A histidine, set in a loop just ahead of a phenylalanine and a proline, was the most distinctive residue of the site on the target, a 3-hydroxyacyl-ACP dehydratase from Chitinophagaceae. A 63-residue minibinder was modelled against this site, with three helices and an extended loop that ran alongside a target strand. The structures were computed rather than measured, so every effect on binding described here is a prediction.

Target sequence: MLLENNFYTIESFANEEGIAKATIAINASHKIFEGHFPGAPVVPGVCMMQIIKEFLEKALAGETRLSKADHLKFLAIINPAENNIANIEVKYKINESDIDVTAAITNSTATNFKMKAQFILL

Starting binder sequence: QSLEERLKSAGQFDYSKDNPPSEEELDEVLSAFKEYVKFIGEMQELVENFEQVIEVLKAQINQ

Folding the sequences together gives this model.
């Protein structure tokens, strides 16, 4: 995993009946925040998408690749200096190698990211 | 830097099949993120994964 134990740490994880749920602590001291933005760090949208991929891969114990997207919505910024705790939900349904995914990243104040997409199991 | 430019370099964009961004907008977001990663000297593999995402979205825009 690119971000696990570097950009974030897992506080809890459960995967039951096609729903993976996690609570993570974001590393507000990560070097990626040095230019995004002094005094007001912003979690990159690229990191939010990568987090979803990493929890999907943890749930499936396998590597995946995005194959289609219905929507990707960045609804609210995350400032990890103000609140570094985020909740991850990945709902997935496997049909052969195709994985239908509906996912969200939320914190105590907002829904920060929503995705509806398809991945392929590699 | 304006807030909009800062968010672009952070890889913030909206995508939906019914109202997608232009390919130019996607190229701008990717280019801005690549320049930022080059500046910090880390996270190059994250760029590769983001490039693959952008390629998928561009293919959908052209269909």
């Amino acid at each position: 995993m690119l971000l696990e134990n570097n950009f974030y740490t897992i506080e809890s994880f459960a995967n039951e009946e096609g729903i993976a749920k996690a609570t993570i602590a974001i590393n507000a001291s990560h070097k990626i925040f040095e230019g995004h933005f002094p005094g007001a760090p912003v979690v990159p949208g690229v990191c939010m998408m990568q987090i979803i991929k990493e929890f999907l891969e943890k749930a499936l114990a396998g590597e995946t690749r995005l194959s289609k997207a219905d929507h990707l919505k960045f609804l609210a910024i995350i400032n990890p200096a103000e609140n570094n705790i985020a909740n991850i939900e990945v709902k997935y349904k496997i049909n052969e190698s195709d994985i239908d995914v509906t996912a969200a990243i939320t914190n105590s104040t907002a829904t920060n990211f929503k995705m509806k997409a398809q991945f392929i199991l590699l | 830097q304006s807030l909009e430019e800062r968010l672009k370099s952070a890889g913030q964009f909206d995508y939906s099949k019914d109202n997608p961004p232009s390919e130019e907008e996607l190229d701008e977001v990717l280019s801005a993120f690549k320049e930022y990663v080059k500046f910090i000297g880390e996270m190059q593999e994250l760029v590769e994964n983001f490039e693959q995402v952008i390629e998928v979205l561009k293919a959908q825009i052209n269909q």

Each mutant was compared with the parent sequence, meaning the best design up to that point. Residues belong to the binder unless marked as the target's.

The first mutant combined F13H and L46Q. F13, in the extended loop, had rested on target M49, L72 and F74, and L46, in helix 3, on target V46 and Q50. The predicted effect was strongly negative, and the pair was discarded. No reliable binding arrangement emerged, so new contacts could not be assigned. Both replacements put polar groups against largely nonpolar surface, a plausible cost, though their shares could not be separated.

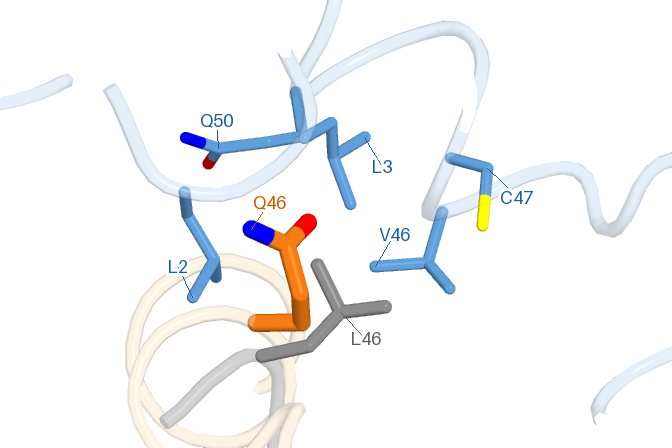
L46Q is shown with target L2, L3, V46, C47 and Q50, with the old side chain in gray, the new one in orange and target residues in blue. Here and below, any dashes link polar atoms that lie close in one sampled model; the text follows the consensus of the predictions, so the two can differ.

M43I and E45A came next. M43, in the loop before helix 3, had touched target H30, while E45, in that helix, lay against target L2. This mutant underperformed in silico and was dropped. I43 met target I32 instead, A45 still reached target L2, and E42 no longer packed against target K31. A branched residue may have suited the loop less well than flexible methionine, but either replacement could have been responsible.

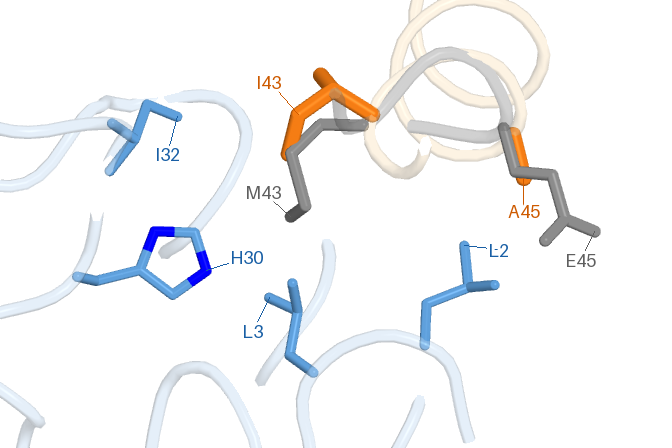
M43I and E45A are shown with target L2, L3, H30 and I32.

S16Y enlarged a loop serine that only grazed target D70, H71 and K73. The prediction was essentially unchanged, and serine stayed. The tyrosine lay against target H71 and K73, but F13 lost contact with target F74, so the gain and loss may have cancelled.

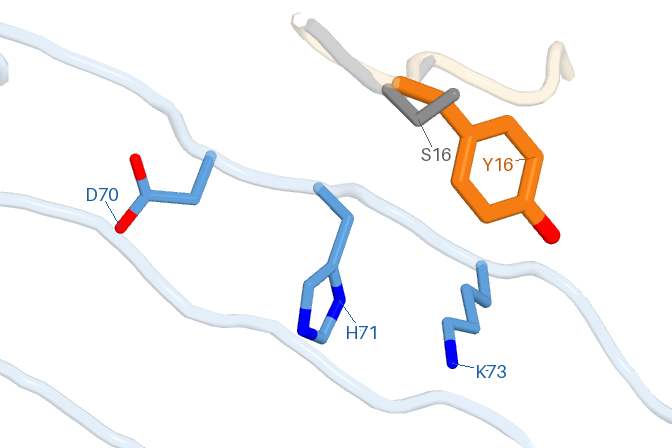
S16Y is shown with target D70, H71 and K73.

In the same loop, Q12Y replaced a glutamine that had leaned on target F74. The mutant outperformed its parent in silico and became the parent sequence. Y12 retained that contact, reached target V42, P44, G45, M48 and I77, and formed a hydrogen bond to the backbone of target V43. Tyrosine probably suited this pocket because its ring could cover nonpolar surface while its hydroxyl found a polar partner.

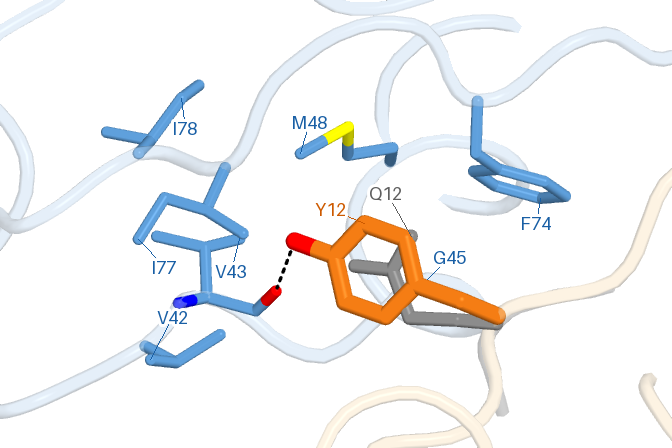
Q12Y is shown with target V42, V43, G45, M48, F74, I77 and I78.

L46F placed an aromatic ring where the helix 3 leucine had met target V46 and Q50. It underperformed by a wide margin in silico, and leucine was retained. The ring kept those partners and added target L2, L3 and C47, while I40 lost its backbone hydrogen bond to target K31. The extra bulk may have displaced the neighbouring part of the binder, so a wider contact did not imply a better fit.

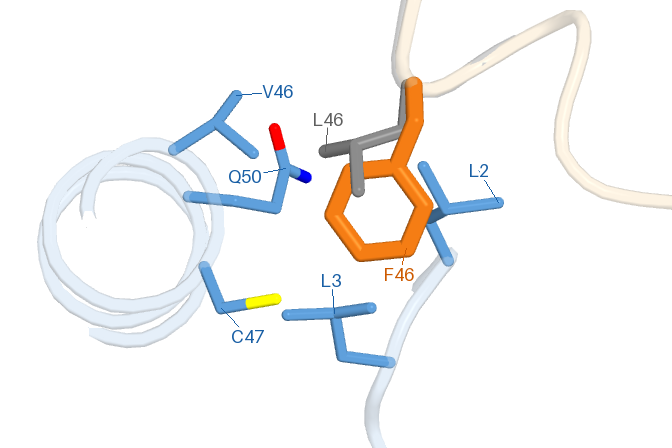
L46F is shown with target L2, L3, V46, C47 and Q50.

Helix 1 then received L3E and A10L. L3 had no stable contact with the target, whereas A10 touched target H36 and shared a backbone hydrogen bond with target G45. The predicted effect was positive, and both replacements were carried forward. L10 preserved these interactions and extended to target V42 and P44, while E3 stayed off the interface. R6 gained a hydrogen bond to the backbone of target A40, although S9 and Y36 each gave up a hydrogen bond. Fuller nonpolar packing by leucine was a likely contributor, but it was never tested alone.

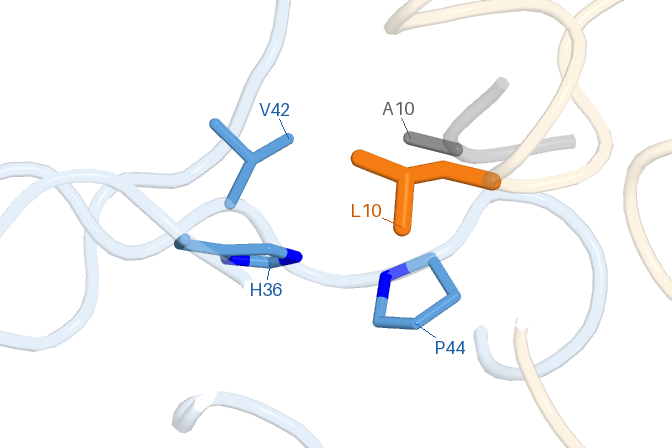
A10L is shown with target H36, V42 and P44.

R6W altered the helix 1 arginine that lay on target F37 and bonded to the backbone of target A40. The mutant performed on a par with the parent sequence in silico and was not adopted. Tryptophan packed against target H36 and F37 without the hydrogen bond, suggesting an even trade of a polar interaction for aromatic contact.

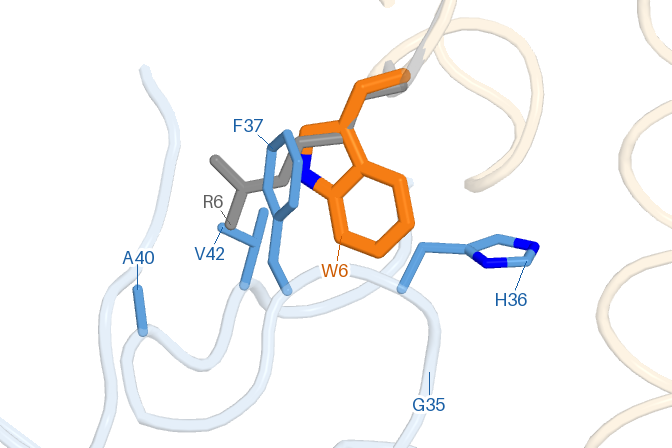
R6W is shown with target G35, H36, F37, A40 and V42.

Y15F and F33Y removed one hydroxyl and added another. Y15, in the extended loop, had covered target A69, D70 and L72, and F33, in helix 2, had touched target V46. The predicted effect was neutral, and neither was kept. F15 lost target D70 but maintained the backbone hydrogen bond to target L72, and Y33 still met target V46. The rings appeared to matter more than the hydroxyls.

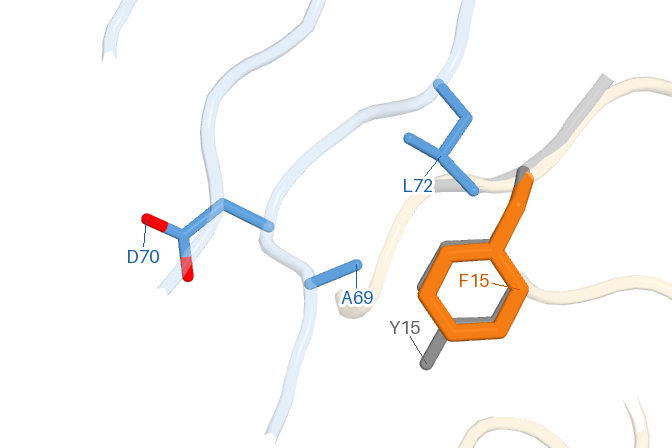
Y15F is shown with target A69, D70 and L72.

Q52R changed a helix 3 glutamine that packed against target R65 and hydrogen-bonded to the backbone of target L66. In silico it made no appreciable difference, so glutamine remained. The arginine still packed there but lost the hydrogen bond and brought its positive charge close to target R65. The contacts did not explain why this was tolerated.

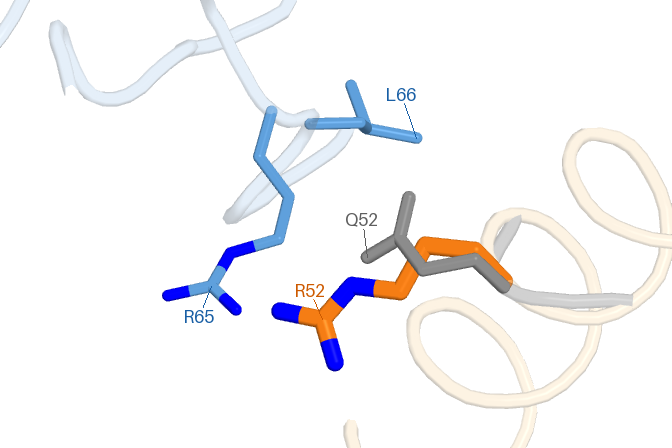
Q52R is shown with target R65 and L66.

S16D was paired with F39G. The loop serine had only brushed target D70 and H71, and F39, in helix 2, had scarcely reached target G35. This mutant outperformed the parent sequence in silico and took its place. D16 made only marginal contact with target D70, H71 and K73, and G39 had no steady partner. Elsewhere, M43 gained target K31 but lost target L3, and Y12 lost target V43 and M48 as packing partners. These shifts offered no clear explanation, and neither replacement could be credited alone.

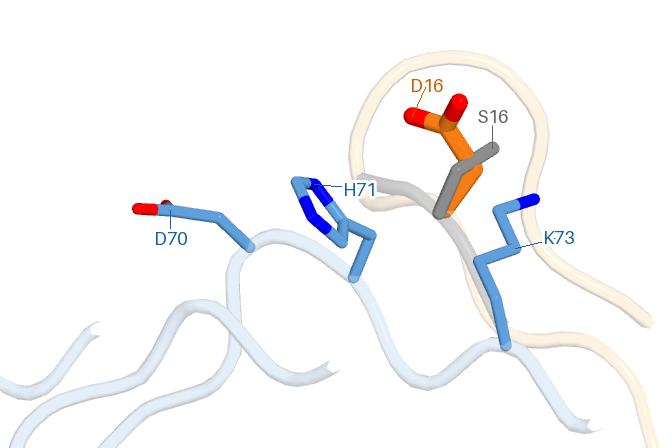
S16D is shown with target D70, H71 and K73.

E45I and Q60L made helix 3 more hydrophobic. E45 had touched target L2, and Q60 had lain along target K68 while hydrogen-bonding to the backbone of target A69. The predicted effect was negligible, and the parent sequence stood. Both new side chains kept the packing, but hydrogen bonds from positions 60 and 52 disappeared. A new salt bridge between K17 and target D70 may have compensated.

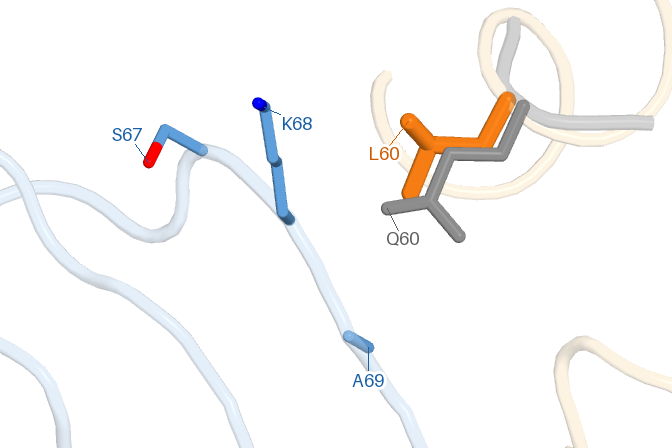
Q60L is shown with target S67, K68 and A69.

F33Y returned alongside Y36F, both in helix 2. F33 had contacted target V46, while Y36 rested on target G35 and H36 and hydrogen-bonded to the backbone of target I32. The predicted effect was negative, and the mutant was set aside. Y33 kept its contact, and F36 packed on target I32 and H36 but lacked the hydroxyl for that bond. Since F33Y had been tolerated in another pairing, the missing hydroxyl was the likelier cause, though this was not isolated.

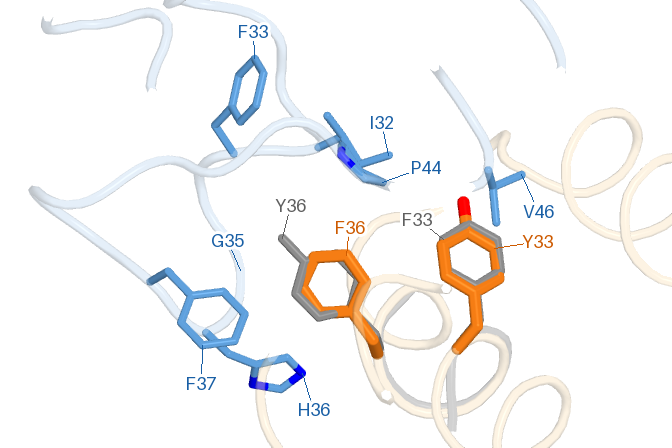
Y36F and F33Y are shown with target I32, F33, G35, H36, F37, P44 and V46.

I40L reshaped a helix 2 side chain that sat against target K31 and I32. The mutant matched its parent in silico and was not taken further. Leucine touched only target I32, perhaps enough to preserve the useful nonpolar contact.

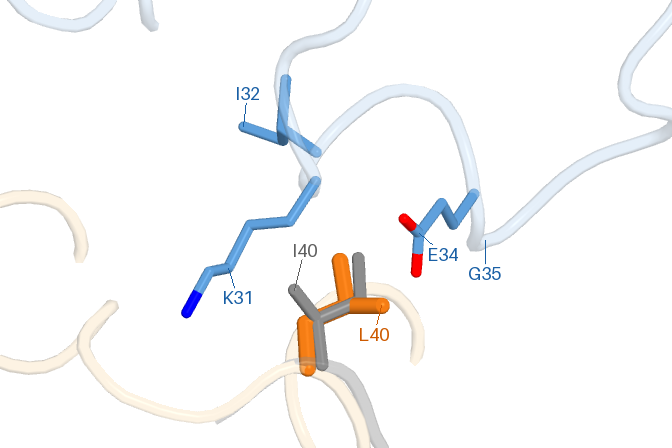
I40L is shown with target K31, I32, E34 and G35.

F13L shrank the loop residue that spanned target M49, L72 and F74. Little changed in the predicted outcome, and phenylalanine was kept. Leucine made only glancing contact with target F74, but backbone hydrogen bonding appeared between L10 and target V46, and D14 bonded to the backbone of target F74. These gains may have offset the lost packing.

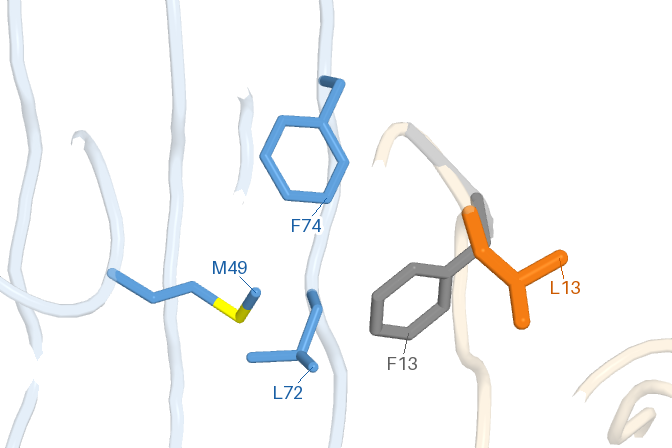
F13L is shown with target M49, L72 and F74.

I40W and V56L added bulk to helices 2 and 3. I40 had met target K31 and I32, and V56 had met target L66 and S67. The pair neither outperformed nor underperformed in silico and was not retained. W40 additionally reached target H30, and L56 reached target K68. M43, however, lost target K31 and I32, and Q52 lost its hydrogen bond, so the larger residues seemed to gain contact at their neighbours' expense.

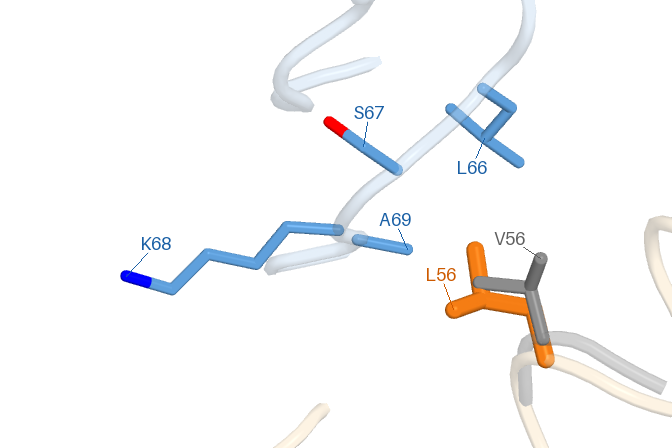
V56L is shown with target S67, K68, A69 and L66.

E42R reversed the charge of a loop glutamate that formed a salt bridge with target K31. The predicted effect was close to nil, and glutamate stayed. Arginine found no lasting partner on the target, which suggested that the salt bridge had contributed little.

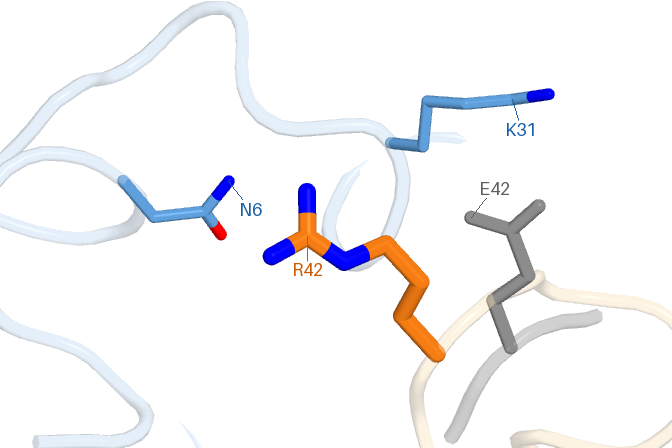
E42R is shown with target N6 and K31.

The best design overall was therefore the mutant that introduced S16D and F39G, which also carried Q12Y, L3E and A10L. It far outperformed the starting design in silico, and its interface was predicted with confidence.

Final binder sequence: QSEEERLKSLGYFDYDKDNPPSEEELDEVLSAFKEYVKGIGEMQELVENFEQVIEVLKAQINQ

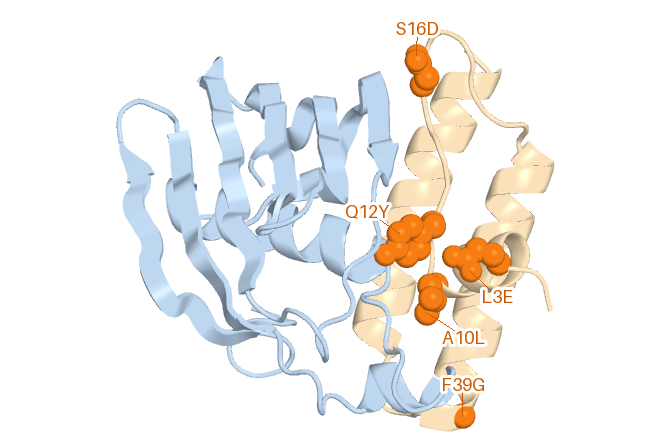
The final complex is shown with the target in pale blue, the binder in pale orange and the side chains that differ from the start as orange spheres.

Taken together, the predictions favored a binder that filled the nonpolar surface around target V42, P44 and F74. Tyrosine at position 12 had the clearest support, combining ring packing with a hydrogen bond to target V43, and leucine at position 10 complemented it. Backbone hydrogen bonds from positions 10, 15 and 17 held the binder against target G45, L72 and D70, while F33, L46 and F50 gathered around target V46.

The predictions also favored leucine at position 46 and, less certainly, a nonpolar residue at 13, tyrosine at 36 and the original M43 and E45. Glutamate at 3, aspartate at 16 and glycine at 39 were supported only in combination. Positions 6, 40, 42 and 52 accepted other side chains without predicted benefit. The changes to avoid were aromatic bulk at position 46, polar residues at 13 and 46 together, and probably removal of the Y36 hydroxyl.